Nanobody variants against formylmethanofuran dehydrogenase

Target, bacterial formylmethanofuran dehydrogenase: MEIPDDLQKAIDFHGHLCPGLAIGYRAARGAMQRLGLKRAYDEELVCVVENKSCSVDAVQYLSGCTFGKGNLIFQDYGKQVFTFALRRRPESALRVSLKAGAIDAPHDGEHPAERRQRVLETLLSSALEELFYIEEVDFEMPEEAQIEPSIPCKNCGEPTMQSRLVSREGCLLCIPCSHGWQPPSR

Starting nanobody binder, numbered sequentially along the chain: QVQLVESGGGLVQAGDSLRLACAASGITDGIIYMGWFRQAPGKEREYIARIGRSGSNIYYADSVKGRYTISRDNAKNTAYLQMNSLKPEDTANYYCAALESYVVRKTEDRFDYWGQGTQVTVSS

Modelled complex:
């Protein structure tokens, strides 16, 4: 099957093509098209993901919502569900939810490699509405991340964001050290 | 775990006002939305108001719009429902609810935590 250029780049980012990556690719591409996005750089996009599987890598790559930028939010429901919201238009947020029937059971006598290929072809070629429920939702936009200084933990010396330090017996400690963690011997 | 406790219910006359409060306790830093529901005897539960953590993501049901005002005080982990121009049909058990998701459906009223309710009775 032919691999679109944007999917190939997501594959290169993730390391391989799998059903999970294909799910995230279709969800992110479909949501961004419905939101009227060419790219997210002119509008601040936020995404909520409800799992931590391969699909999230495709979502991160295509949408530019990443853990490190703080515009990818993880809520651990274990679901192939992705919600995309623009900071300028949070009322137009889209929730994209994989349908139970989007991936069917193995056929009798089907080799695992044959099933994998059939599932990938279904995910990459089916109409978007055959794969997902898509609905407009309300979205509470999180505040943007603030820049804050880092201060060394008094015990381990590791630089720690000031808001994550704990005061203990007059010392500022990182959370692990406040719970008794000791750095390795030197 | 979150606990919600409503207060401020009671018996009032038509045209009166009441202010309900809902105090959240426990591990509350994950609460994104707080909302109010009501249930009259023999009726289905009604989703009447909700407010986001920023204080600006607000919803009201048509049945209460213009008469009810929702607010919250994040420092006290408390949501308020100011109910004005009360009518006998507003008589119900009023429930506070909280949701830990940034996402809420426009037509869905599923919430994670619920209070025990406070009774509001409006006599004619």
């Amino acid at each position: 099957m032919e691999i679109p250029d944007d999917l190939q780049k997501a594959i290169d980012f993730h390391g391989h093509l799998c059903p999970g990556l294909a799910i995230g690719y279709r969800a992110a591409r479909g949501a961004m098209q419905r939101l009227g996005l060419k790219r997210a750089y002119d509008e601040e996009l936020v995404c909520v993901v409800e799992n931590k599987s391969c699909s999230v890598d495709a979502v991160q790559y295509l949408s530019g919502c990443t853990f490190g930028k703080g515009n990818l939010i993880f809520q651990d429901y274990g679901k192939q569900v992705f919600t995309f919201a623009l900071r300028r238009r949070p009322e137009s947020a889209l929730r994209v939810s994989l349908k139970a029937g989007a991936i069917d059971a193995p056929h009798d006598g089907e080799h695992p490699a044959e099933r994998r290929q059939r599932v990938l072809e279904t995910l990459l070629s089916s109409a978007l509405e055959e794969l997902f429920y898509i609905e407009e939702v309300d979205f509470e936009m999180p505040e943007e991340a603030q820049i804050e200084p880092s201060i060394p933990c008094k015990n381990c010396g590791e630089p720690t964001m000031q808001s994550r330090l704990v005061s203990r017996e007059g010392c500022l400690l990182c959370i692990p050290c406040s719970h008794g963690w000791q750095p390795p011997s030197r | 775990q979150v606990q919600l406790v409503e207060s401020g219910g009671g018996l009032v006359q038509a045209g009166d006002s009441l202010r309900l409060a809902c105090a959240a306790s426990g591990i509350t830093d994950g609460i994104i939305y707080m909302g109010w529901f009501r249930q009259a005897p023999g009726k289905e539960r009604e989703y009447i108001a909700r407010i986001g953590r920023s204080g600006s993501n607000i919803y009201y049901a048509d049945s209460v719009k213009g008469r009810y005002t929702i607010s919250r005080d994040n420092a006290k982990n408390t949501a308020y429902l100011q109910m004005n121009s009360l009518k006998p049909e507003d008589t119900a058990n009023y429930y506070c609810a909280a949701l830990e998701s940034y996402v809420v459906r426009k037509t869905e009223d599923r919430f994670d935590y619920w209070g025990q309710g406070t009774q509001v009775t409006v006599s004619s």

All structures and binding outcomes here were computed, and none was measured experimentally.

Introducing S101G, Y102R and K106G into the binder's CDR3 greatly lowered its predicted affinity. No reliable pose emerged. In the starting design, S101 hydrogen-bonded to target Q75, Y102 lay against target I73, F139, E140 and P142, and K106 formed a salt bridge with target D138. Any of these substitutions could have been responsible, and the starting design remained the template.

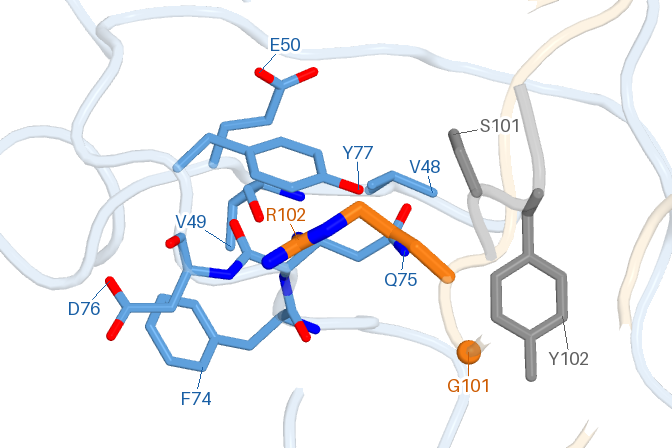
Y102R and S101G overlaid on the earlier pose near target V48, E50, Q75 and Y77, with old side chains gray, new ones orange and target residues blue. These views use one predicted model apiece and draw its polar contacts as dashes; the description keeps to bonds found in a majority of the models.

Modeling suggested that, upon V103Y in CDR3, the binder gained affinity. Valine had rested against target T83, V137 and F139. Tyrosine kept V137 and both packed against and hydrogen-bonded to target R95, so a longer side chain with a polar tip probably suited this spot. Binder Y102 also exchanged target P142 for V48. This variant became the template.

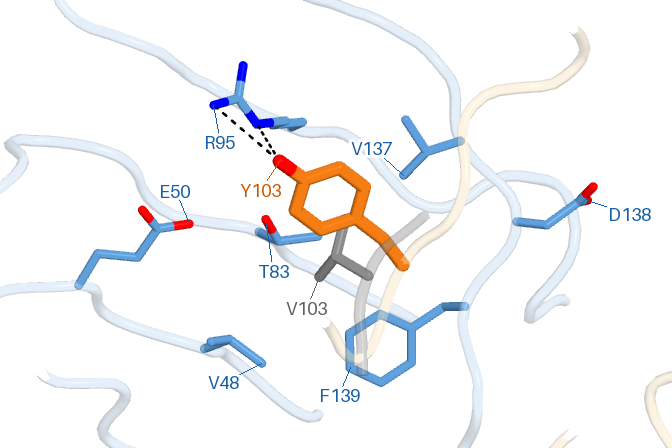
V103Y with target T83, R95, V137 and F139.

With Y103I, V104T and R105Y in CDR3, the binder was expected to bind worse. I103 made hydrophobic contacts but gave up target R95, while T104 preserved the backbone pairing with target D138. Y105 replaced a salt bridge to target E135 with a hydrogen bond, and binder K106 lost its bonds to target E91 and D138. These polar losses may have outweighed the new packing, and the template was kept.

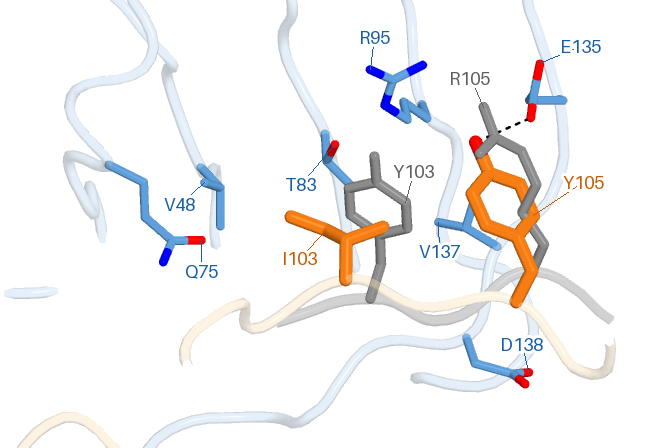
Y103I and R105Y with target V48, T83, R95, E135 and V137.

Introducing K106Q into CDR3 lowered the predicted affinity. Lysine had bridged to target D138 and hydrogen-bonded to the backbone of target E91, whereas glutamine only grazed D138. This acidic patch seemed to call for a positive charge, and K106 stayed.

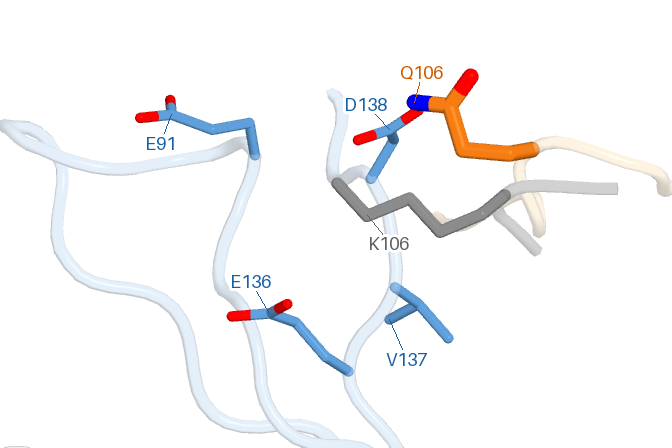
K106Q with target E91, E136, V137 and D138.

Modeling suggested that, upon Y33V in CDR1, N57Q in CDR2 and S101D in CDR3, the binder lost much of its affinity. Y33 had packed against target E140 and bonded to its backbone, but valine made no lasting contact. Q57 touched target P90 and E140 without the hydrogen bond N57 had made to E140, while D101 gained one to target Y77. A looser hold on E140 was a plausible cause, though the added charge could also have mattered. None was carried forward.

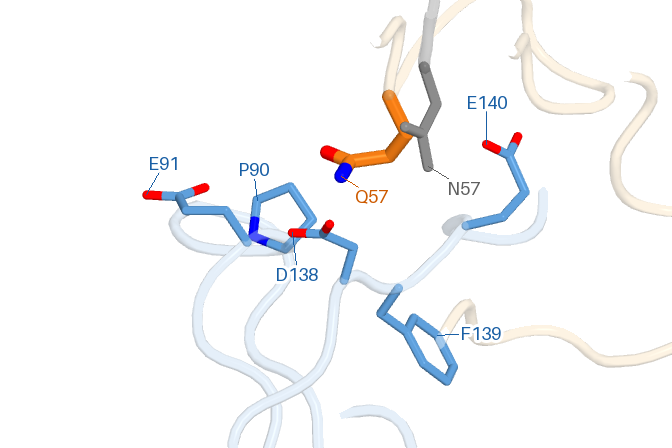
N57Q with target P90, E91, F139 and E140.

With S101E alone, the binder was expected to bind far worse. Serine had only brushed target Q75 in the template, and the glutamate variant could not be placed with confidence. Losing so light a contact hardly explained the result, which pointed to the new side chain's charge or size. The mutation was dropped.

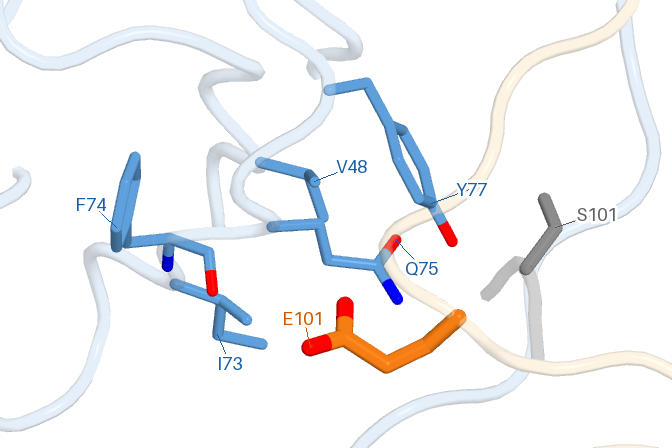
S101E overlaid on the earlier pose near target I73, Q75 and Y77.

Introducing S101N left the predicted affinity about the same. Asparagine hydrogen-bonded to target Y77 in place of serine's faint contact with target Q75. A neutral amide was apparently tolerated, but the new bond brought no clear benefit, so the template did not change.

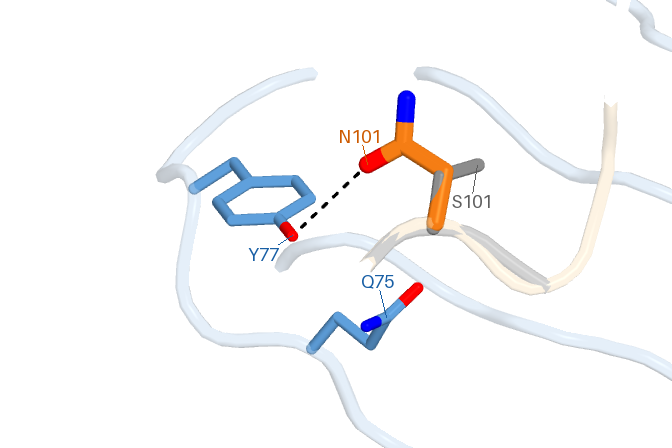
S101N with target Q75 and Y77.

Modeling suggested that, upon G52P in CDR2, the binder lost affinity. Proline pressed against target E140, which glycine had scarcely reached, but binder R53 and N57 both lost their hydrogen bonds to that residue. The rigid ring probably crowded E140 or reshaped the loop around it. G52 was retained.

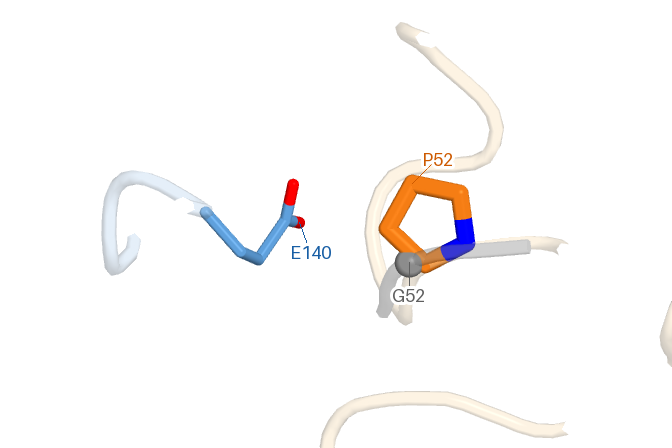
G52P with target E140.

With E100K in CDR3, the binder was expected to bind about equally well. Both residues hydrogen-bonded to target Q75 through their own backbone, which likely explained why reversing the side chain's charge mattered so little. The template kept E100.

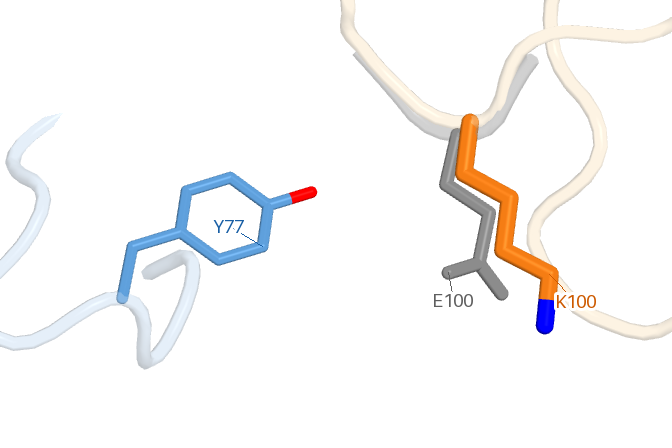
E100K with target Y77.

Introducing I32N into CDR1 and S101Q into CDR3 raised the predicted affinity. N32 lay against target E140 as isoleucine had, and Q101 lightly touched target Y77 as well as Q75. Binder Y102 regained target P142 and K106 regained target V137, perhaps reflecting a better seated CDR3. Neither mutation could be credited alone, and both entered the template. Since glutamine is about as large as glutamate, charge now seemed the likelier problem with S101E.

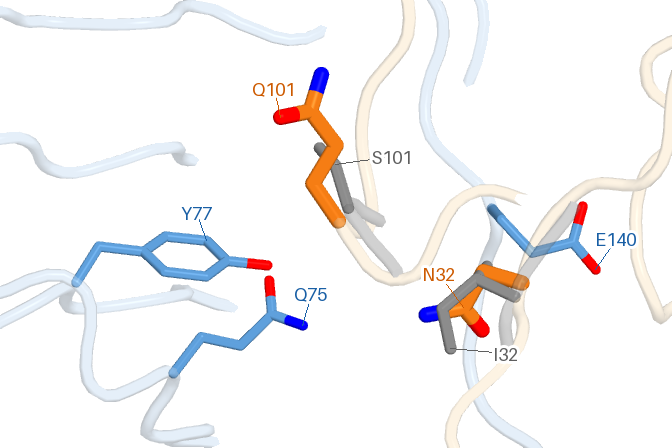
I32N and S101Q with target Q75, Y77 and E140.

Modeling suggested that, upon G52H in CDR2, the binder suffered a large loss of affinity. Glycine had sat just within reach of target E140, and with histidine no dependable pose was found. Together with G52P, this suggested little room for a side chain here. The template stood.

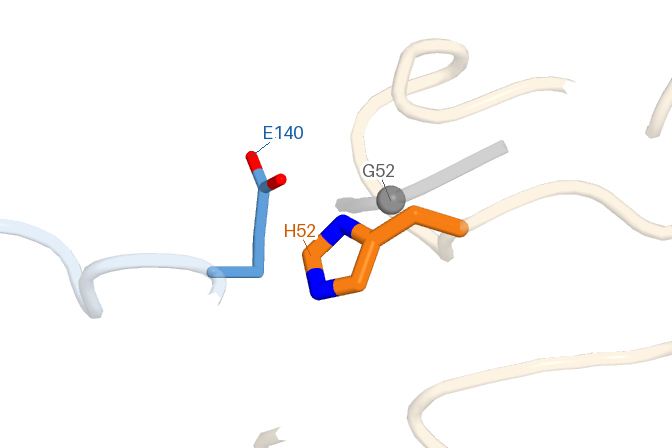
G52H with target E140.

With G30S in CDR1, S56R in CDR2 and E108G in CDR3, the binder was expected to bind better. Of the old residues, only S56 had even grazed the target, at E140, and none of the new ones made a persistent contact. The contacts therefore did not explain the gain. A more positive binder might suit this acidic surface, but that idea was not tested separately. All three mutations joined the template.

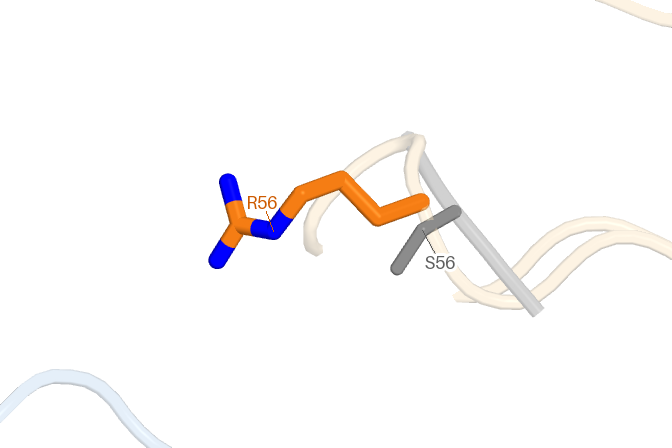
S56R, with no target residue close enough to be drawn.

Introducing N57K into CDR2 and Y102T into CDR3 sharply lowered the predicted affinity. The complex could not be modeled reliably. N57 had hydrogen-bonded to target E140 and the backbone of target F139, and Y102 had spanned target V48, I73, Q75, F139 and P142. Threonine was probably too small to cover that largely hydrophobic patch, although the lysine may have shared the blame. Neither was kept.

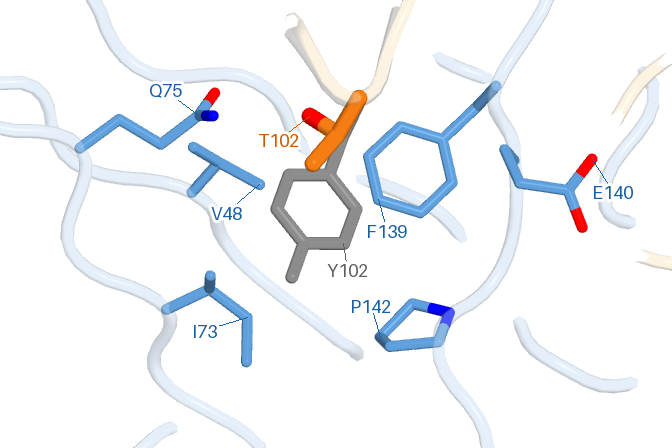
Y102T with target V48, I73, Q75, F139 and P142.

Modeling suggested that, upon V104P in CDR3, the binder lost a great deal of affinity. Valine had paired backbone to backbone with target D138, as threonine also had, but the proline variant gave no trustworthy pose. Proline lacks an amide hydrogen and restricts the backbone, so it likely broke this strand-like pairing. V104 remained.

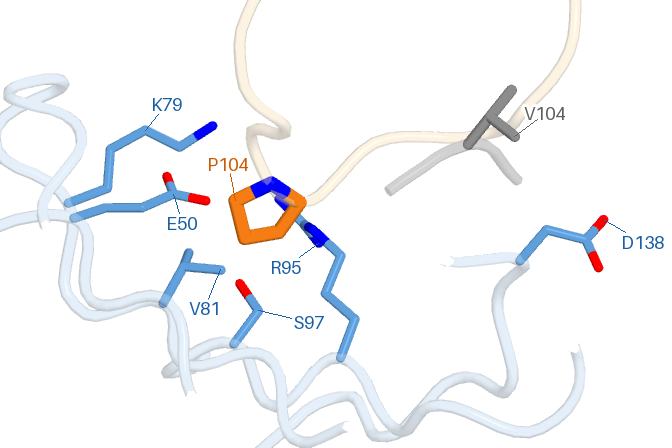
V104P overlaid on the earlier pose near target E50, R95 and D138.

With R50K in CDR2 and Y102I and V104Q in CDR3, the binder was expected to bind far worse. K50 kept the salt bridge to target D138, and Q104 kept the backbone pairing with it. I102 still touched target V48, Q75 and F139 but no longer reached I73 or P142, and binder Y33 shifted its hydrogen bond from the backbone of target E140 to that of D138. Losing the aromatic ring may have mattered, but no mutation was isolated. The template was unchanged.

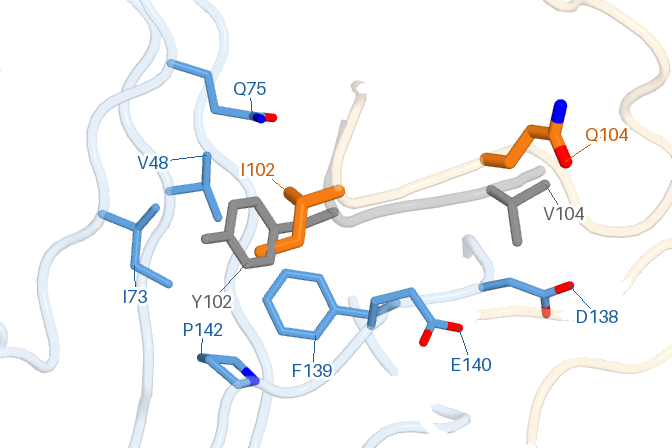
Y102I and V104Q with target V48, I73, D138, F139 and P142.

Introducing K106N into CDR3 greatly lowered the predicted affinity. Lysine had lain along target E136, V137 and D138, bonding to D138 and the E91 backbone, while asparagine made no stable contact. Binder R50 also lost its salt bridge to D138, and N57 its bond to the target F139 backbone. As with K106Q, a shorter, neutral side chain seemed unable to anchor this region, and the mutation was discarded.

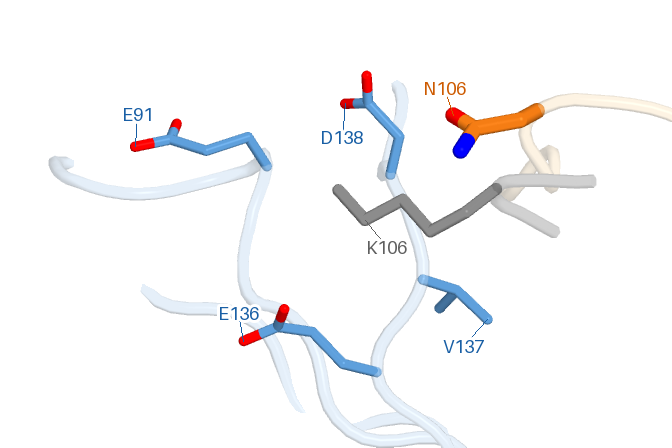
K106N with target E91, E136, V137 and D138.

The best design carried G30S, I32N, S56R, S101Q, V103Y and E108G. It had a confidently modeled interface and was predicted to bind far better than the start.

Best design: QVQLVESGGGLVQAGDSLRLACAASGITDSINYMGWFRQAPGKEREYIARIGRSGRNIYYADSVKGRYTISRDNAKNTAYLQMNSLKPEDTANYYCAALEQYYVRKTGDRFDYWGQGTQVTVSS

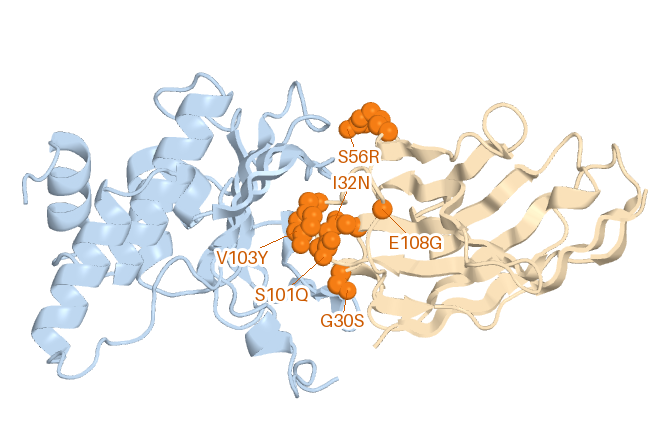
The whole final complex, with the target pale blue, the binder pale orange and side chains differing from the start as orange spheres.

The predictions favored a binder that followed the target from E135 to P142. In CDR3, this meant backbone pairing from positions 102 and 104 to target E140 and D138, with tyrosine at 102 covering the patch around target V48, I73 and F139, though that residue was never changed alone. Tyrosine was also favored at 103, where it reached target R95. Long, positive side chains met the target's acids, with binder R50 and K106 at D138 and R105 at E135, and the evidence was clearest for K106. Around target E140, the favored designs kept hydrogen bonds from binder Y33, R53, S54 and N57, with glycine at 52 leaving room.

Binder position 100 accepted either charge, and 101 accepted neutral polar residues. The predictions argued against an acidic residue at 101, proline or histidine at 52, proline at 104 and a neutral amide at 106.